# Mutations in a nanobody designed against the LeuA allosteric domain

The starting design was a 124-residue nanobody (VHH) placed against a largely helical surface of its target, a Chitinophagaceae protein containing the allosteric (dimerisation) domain of 2-isopropylmalate synthase, LeuA. All structures and binding outcomes here were computed, not measured.

Target sequence: MKNSYLMHIDEQTTQGIPLEDISFLSSFKANLLEELLEEISVVEVTLSNPGSNEVAALIKVGAQSGEYTGYSVAIRWEAAIAKAFESIRYHIDLIANSPVKENIN

Starting nanobody: QVQLQESGGGLVQAGGSLRLSCAASGRGIGLLDMGWFRQAPGKEREFVAAVSGNGDSTYYADSVKGRFTISRDNAKNTVFLQMNSLKPEDTAVYYCAGGFFNDYSNPEEGMDYWGKGTQVTVSS

Folding the sequences together gives this model.
Amino acid sequence: MKNSYLMHIDEQTTQGIPLEDISFLSSFKANLLEELLEEISVVEVTLSNPGSNEVAALIKVGAQSGEYTGYSVAIRWEAAIAKAFESIRYHIDLIANSPVKENIN
Amino acid sequence: QVQLQESGGGLVQAGGSLRLSCAASGRGIGLLDMGWFRQAPGKEREFVAAVSGNGDSTYYADSVKGRFTISRDNAKNTVFLQMNSLKPEDTAVYYCAGGFFNDYSNPEEGMDYWGKGTQVTVSS
């Protein structure tokens, strides 16, 4: 995948899952985040227990505004990654919809 | 960036058959989990059928098991729903969707992309 950001996948945690498949899914979800984040520079993907029925995914996204971390556990490795990205999106949506700090008197 | 377009809907008599197609454009669907959902007027959208990204697993709502078959052709970026033994209760707008679901207890949760729908009307 040729994007404006670097994709880092921890090869020691993939356990036989093709790196191209992890990259495809992760880029699919990361590109959706570009609707909310400017200048994504790096996406890091870590899987734990990818051959089990309790897969954890840790996603770190570096952007102009800072670093974002998403974490999820799922039955499938595909879902774990996708849900970890969605947790980042959910967090960003909460911040964007929060009222500007203002005292009500 | 996947765009989904359903086709094959129409009017059919009870007991009849229809085959729905969902053509994808833009990015390929090779790893996407794909599903069919339906919505009757005034009701909530409900799950119909799904197929995993690698094609190994298919899943069906109880109301359609044995009558409907989902399949995919990744070379053509197309998903199909073969609907047999149709009943008036199957009347709805049918939507194709794509994403990554965790399990089948809430498959809609994982769907990022949705088609515009195709109307299926089953007359008695």

Residues are numbered sequentially along each chain, without an antibody numbering scheme.

The nanobody's V2, R27, L32, F100 and Y113 gathered around the target's F28. In CDR1, L31 lay against target D21 and F24, and D33 formed a salt bridge with the target's loop residue R76. In CDR3, the backbone of F101 hydrogen-bonded to that arginine, and D112 paired with target K29.

Every mutation below is in the nanobody. Each mutant was made from, and compared with, the best design so far, called the template.

## R27M and F101Q

The mutant carrying R27M and F101Q was predicted to bind worse. R27 had packed against target F24 and F28 while hydrogen-bonding to S27 and the F24 backbone, bonds that a methionine side chain cannot donate. Glutamine could in principle have kept the backbone bond from position 101 to target R76. No reliable pose emerged to separate the effects, and the template stayed.

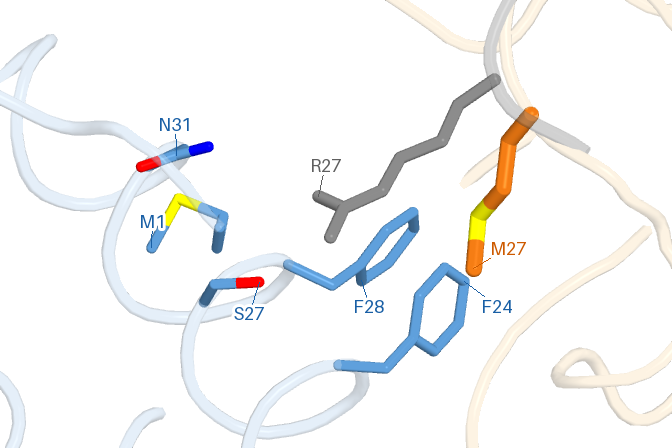
R27M near target F24, S27 and F28, with the mutant laid onto the earlier pose; in close-ups the old side chain is gray, the new one orange and the target's residues blue. Only one of the repeated predictions is pictured each time, with dashes for its possible hydrogen bonds; the text counts only contacts that most of the models share.

## N102F

With N102F, the modelled interaction got far weaker. The asparagine had sat against target A74 and A79 and hydrogen-bonded to the backbone of I75. Phenylalanine gave up that polar group and added a rigid ring, which may have been too bulky here, although the mutant could not be placed with confidence.

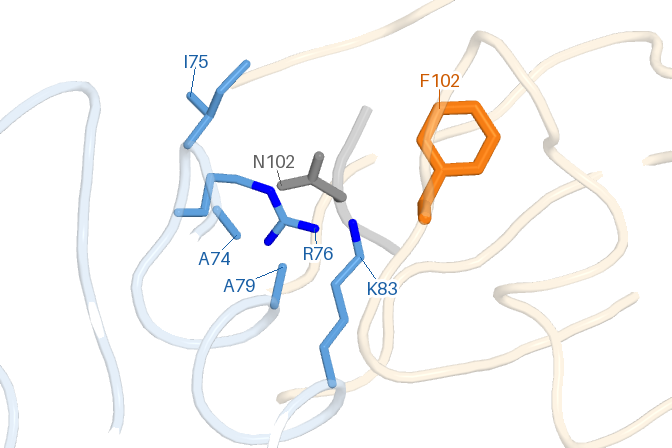
N102F with target A74, I75, R76, A79 and K83.

## L31F and D112W

Combining L31F with D112W underperformed badly in silico and left the pose uncertain. L31 had rested on target D21 and F24. D112 had paired with target K29 and touched the target's L32, though it also lay near the like-charged E86. Tryptophan removed that possible repulsion, but also the salt bridge. Crowding by either new ring could have contributed.

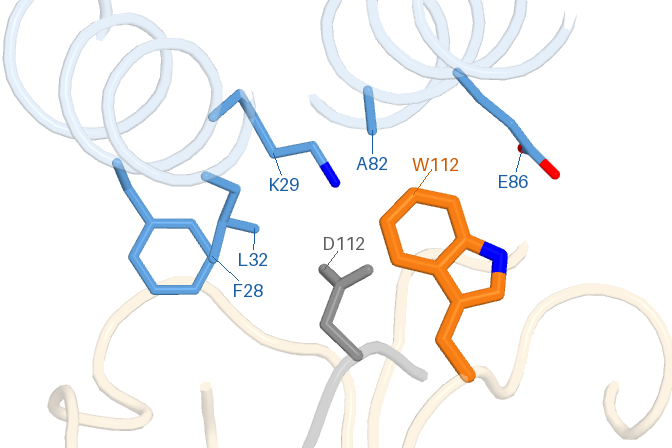
D112W with target F28, K29, L32, A82 and E86.

## S52E and N102L

Together, S52E and N102L were predicted to bind more tightly, and this mutant became the template. In CDR2, S52 had only grazed target R76, whereas the longer, negatively charged glutamate formed a salt bridge with it. L102 traded the asparagine's contacts for packing against target A82 and K83, whose hydrocarbon portions suit a leucine. The nanobody's Q1 also gained contact with target F28, and its N54 a hydrogen bond to target E78. Either mutation, or both, could have supplied the gain.

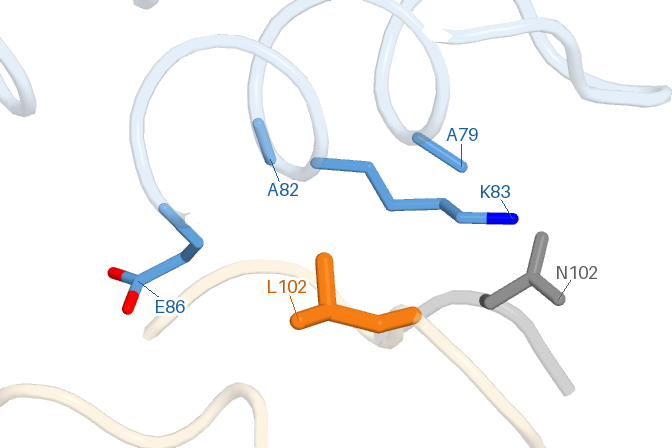
N102L with target A79, A82, K83 and E86, the old binder laid onto the new pose.

## L31F

On its own, L31F was predicted to bind much more weakly than the new template. Leucine's packing against target D21 and F24 gave way to no dependable arrangement. Since both side chains are hydrophobic, size or shape was the likely problem. This mutation might also have been enough to explain the earlier result with D112W.

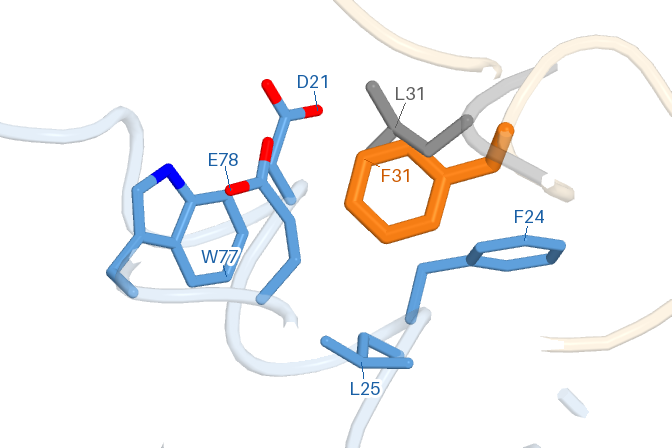
L31F with target D21, F24, L25, W77 and E78.

## F101D

The modelled interaction weakened sharply with F101D. In this template, F101 only brushed target R76 and A79, so little direct contact was at stake. An aspartate near an arginine might seem attractive, yet no convincing complex formed. The contacts did not explain this; a charge may have disturbed the shape of CDR3.

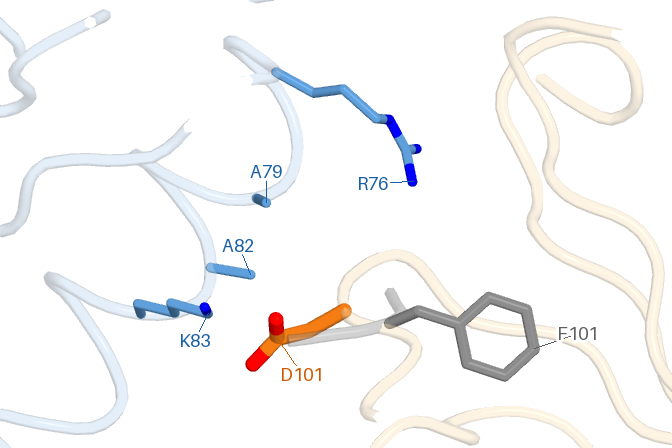
F101D with target R76, A79, A82 and K83.

## F100R

F100R fell far short of the template in silico, with no settled binding position. The phenylalanine had packed against target L25 and F28. Arginine brought a long, positively charged side chain to this hydrophobic patch, close to target K29, so burial of the charge or repulsion may have been responsible.

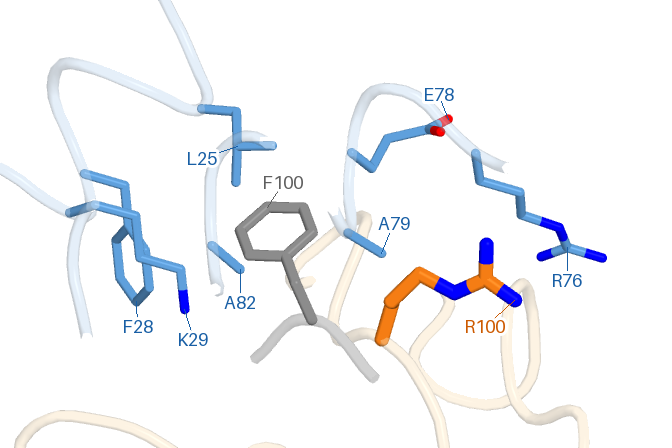
F100R with target L25, F28, K29, E78 and A82.

## L32V and D112Y

The pairing of L32V and D112Y was predicted to bind far worse. Valine shortened a side chain that had reached target F28, while tyrosine removed the charge that had paired with target K29. Both losses were plausible causes, but the model was too uncertain to show either.

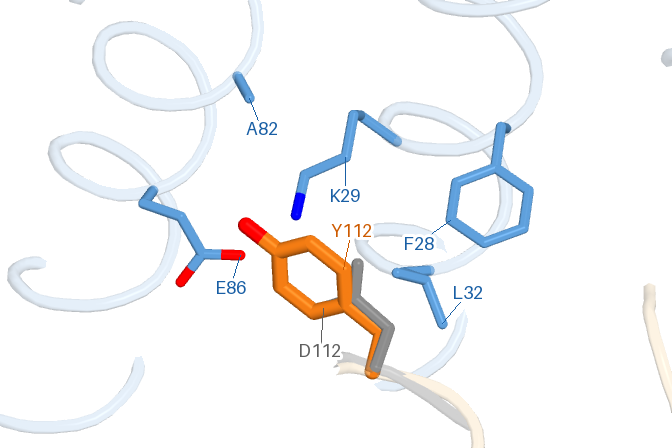
D112Y with target F28, K29, L32 and E86, the mutant laid onto the earlier pose.

## L31V

L31V weakened the modelled interaction. Valine still packed against target D21 and F24 and also touched L25, so the contacts alone did not account for the decline. With phenylalanine also disfavored, the site appeared to prefer leucine's particular length and branching.

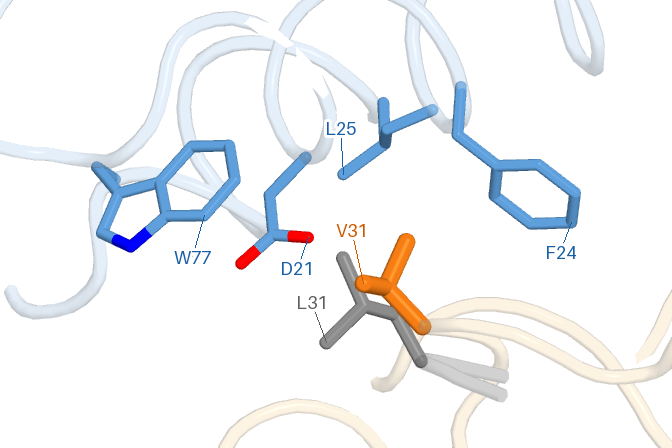
L31V with target D21, F24, L25 and W77.

## N54P and Y104F

A mutant with N54P and Y104F underperformed in silico. N54 had hydrogen-bonded to target E78, but proline, which has no donor, made only glancing contact. Position 104 skimmed target R76 with or without its hydroxyl. The lost hydrogen bond was the more visible explanation, though neither mutation was tested alone.

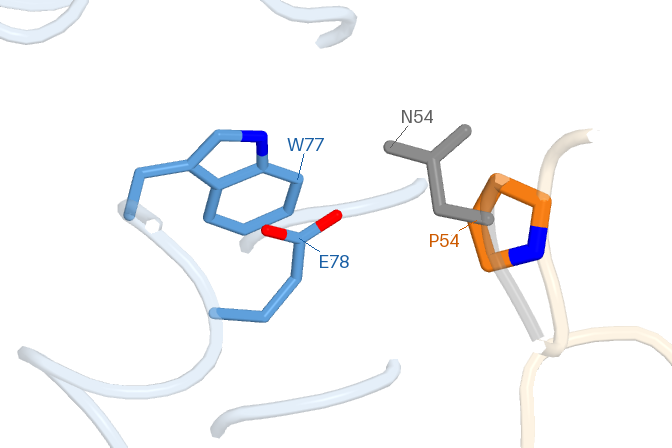
N54P with target W77 and E78.

## E52I and L102F

Predicted binding was much weaker with E52I and L102F, and no trustworthy pose was found. Isoleucine could not maintain the salt bridge to target R76. Phenylalanine replaced the leucine that had fitted against target A82 and K83, and a ring there had already fared poorly alone, so this result did not establish the salt bridge's value.

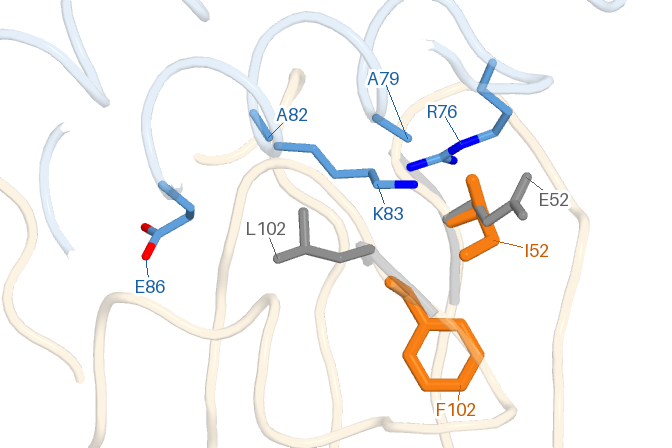
L102F and E52I with target R76, A79, A82 and K83, the mutant laid onto the earlier pose.

## N54Y and D112Q

N54Y with D112Q made the modelled interaction far weaker, leaving the nanobody's placement unresolved. Tyrosine put a large ring where asparagine had bonded to target E78. Glutamine stayed polar but lacked the charge to pair with target K29. Every replacement of D112 had now accompanied a large drop, though always alongside another mutation.

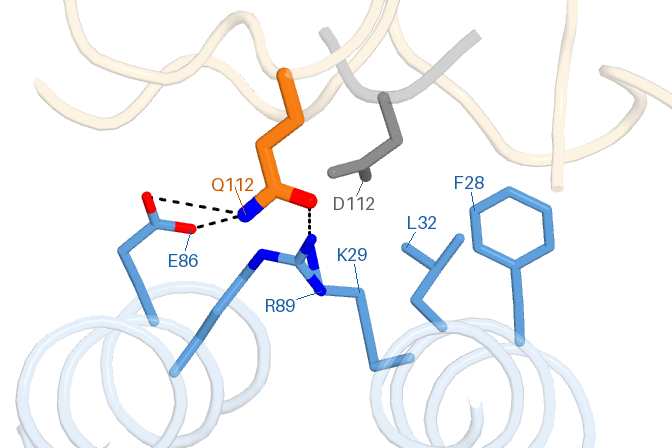
D112Q with target F28, K29, L32, E86 and R89.

## F101L

The single mutation F101L was predicted to bind better and was carried forward. Where phenylalanine had only brushed target R76 and A79, L101 restored the backbone hydrogen bond to R76 seen in the starting design. Elsewhere, the nanobody's L31, E52 and F100 gained packing against target L25, R76 and K29, respectively. Because its own bond came from the backbone, leucine probably helped by letting the loop settle, in a way that glutamine and aspartate apparently did not.

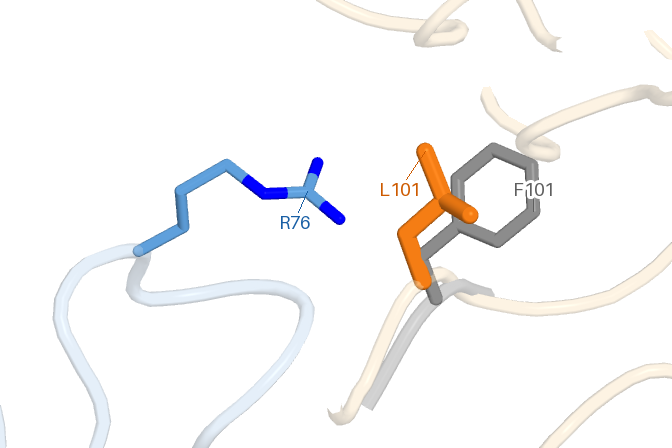
F101L with target R76.

## R27W and F100Y

With R27W and F100Y, the nanobody was predicted to bind more weakly. Tryptophan spread across target M1, F24, S27, F28 and N31 but lacked arginine's hydrogen bonds to S27 and the F24 backbone. Y100 kept contact with target L25 and A82, touching F28 in place of K29. The nanobody's Q1 also lost its hold on target F28 and N31. The broader aromatic packing seemingly did not repay the lost polar bonds.

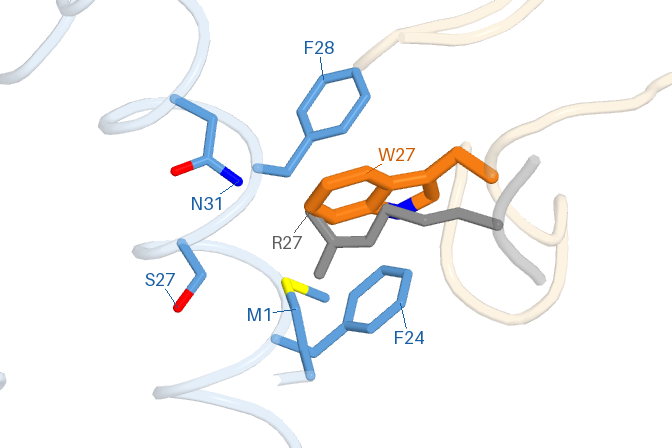
R27W with target M1, F24, S27, F28 and N31.

## F100T and S105G

F100T with S105G outperformed the template in silico and replaced it. F100 had packed against target L25, K29 and A82; the small, polar threonine instead hydrogen-bonded to K29 and packed against E78 and A82. The gain came even though R27 lost its bond to the target's F24 backbone and L31 lost contact with target L25. Position 105 had no lasting target contact before or after, but glycine may have helped the loop bend, so the credit could not go to threonine alone.

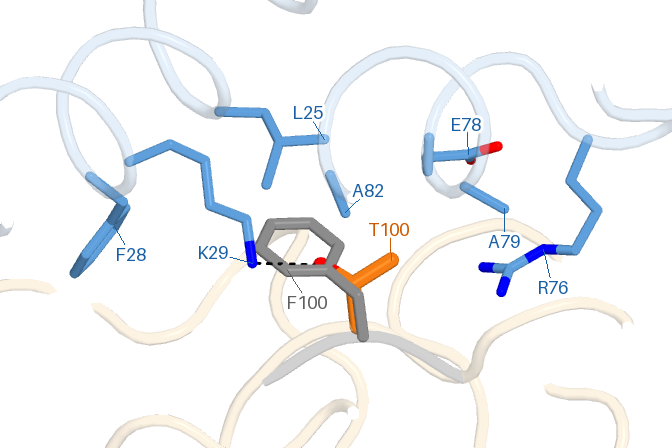
F100T with target L25, F28, K29, E78 and A82.

## D33T and D103L

Introducing D33T and D103L produced far worse predicted binding and no credible pose. In the template, D33 formed a salt bridge with target R76, and D103 with target K83. Both replacements were neutral, so the loss of charge pairing was a likely cause, with each one's share unknown.

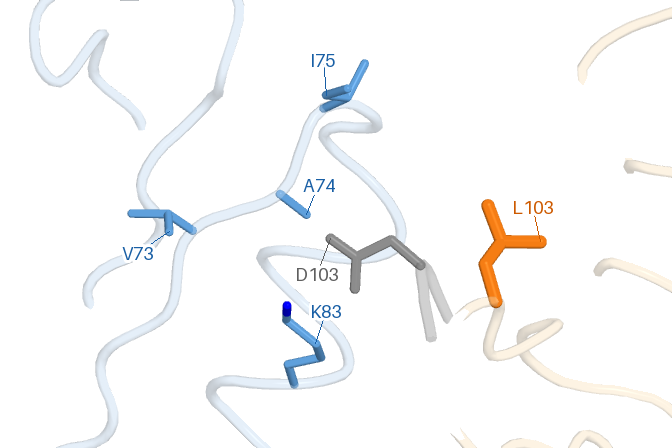
D103L with target V73, A74, I75 and K83, the mutant laid onto the earlier pose.

## G26K

For G26K, the modelled interaction got weaker. Neither residue touched the target consistently, but the nanobody's Q1 lost its packing against target F28 and N31 and its hydrogen bond to the F28 backbone. The effect seemed indirect: glycine may have allowed a CDR1 shape that left the N-terminus well placed.

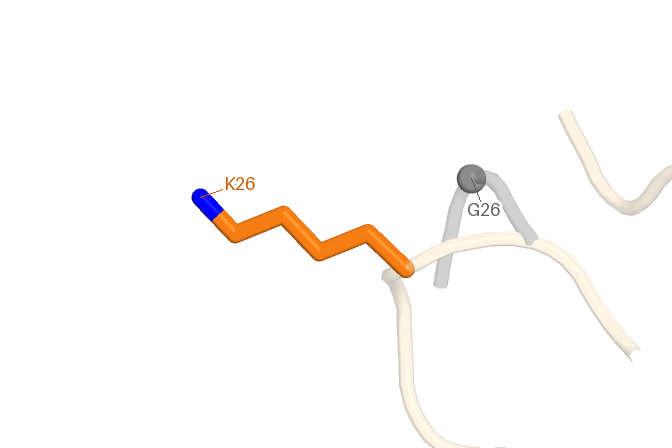
G26K, with the old binder laid onto the new pose and no target residue close enough to draw.

## L101D and Y113I

The L101D and Y113I mutant underperformed by a wide margin in silico and could not be reliably positioned. L101 had bonded to target R76 through its backbone, and Y113 had covered target F28 and L32. Isoleucine offered less reach and no ring, but aspartate at 101 had already been strongly disfavored alone, leaving the cost of Y113I unclear.

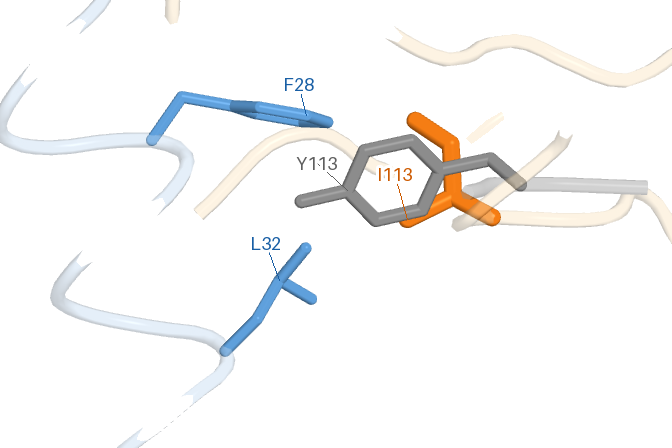
Y113I with target F28 and L32.

## The final design

The best design carried S52E, F100T, L101 in place of F101, N102L and S105G. It was predicted to bind far better than the starting nanobody, and its interface was modelled with confidence.

Final nanobody: QVQLQESGGGLVQAGGSLRLSCAASGRGIGLLDMGWFRQAPGKEREFVAAVEGNGDSTYYADSVKGRFTISRDNAKNTVFLQMNSLKPEDTAVYYCAGGTLLDYGNPEEGMDYWGKGTQVTVSS

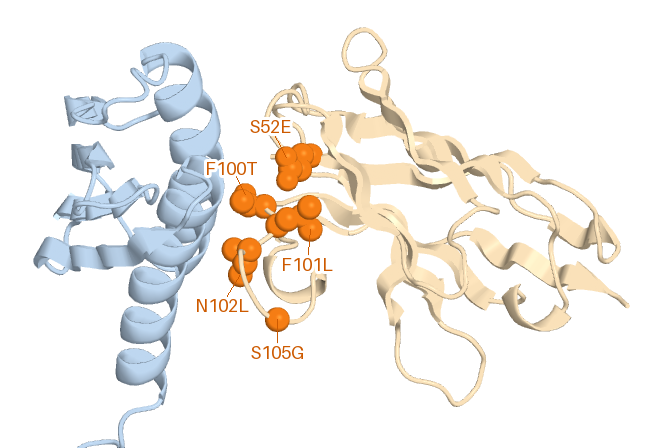
The whole final complex, with the target pale blue, the binder pale orange and the side chains that differ from the start shown as orange spheres.

## What this target wants from a binder

The predictions favor close packing around target F28, supplied here by the nanobody's Q1, V2, R27, L32 and Y113. Q1 and R27 added hydrogen bonds along that helix, and L31 suited target D21 and F24 better than a larger or shorter side chain.

They also favor acidic partners for the target's basic residues: D33 and E52 for R76, D103 for K83, and D112 for K29, despite the nearby target E86. N54 provided a hydrogen-bonding partner for target E78. These residues were changed only in paired mutations, so their individual importance remains an inference.

In CDR3, the favored combination was a small polar threonine at 100 to meet target K29, leucine at 101 with its backbone bonded to target R76, and leucine at 102 against target K83. The clearest things to avoid, each predicted to weaken binding on its own, were phenylalanine at 31 or 102, valine at 31, arginine at 100, aspartate at 101 and lysine in place of G26.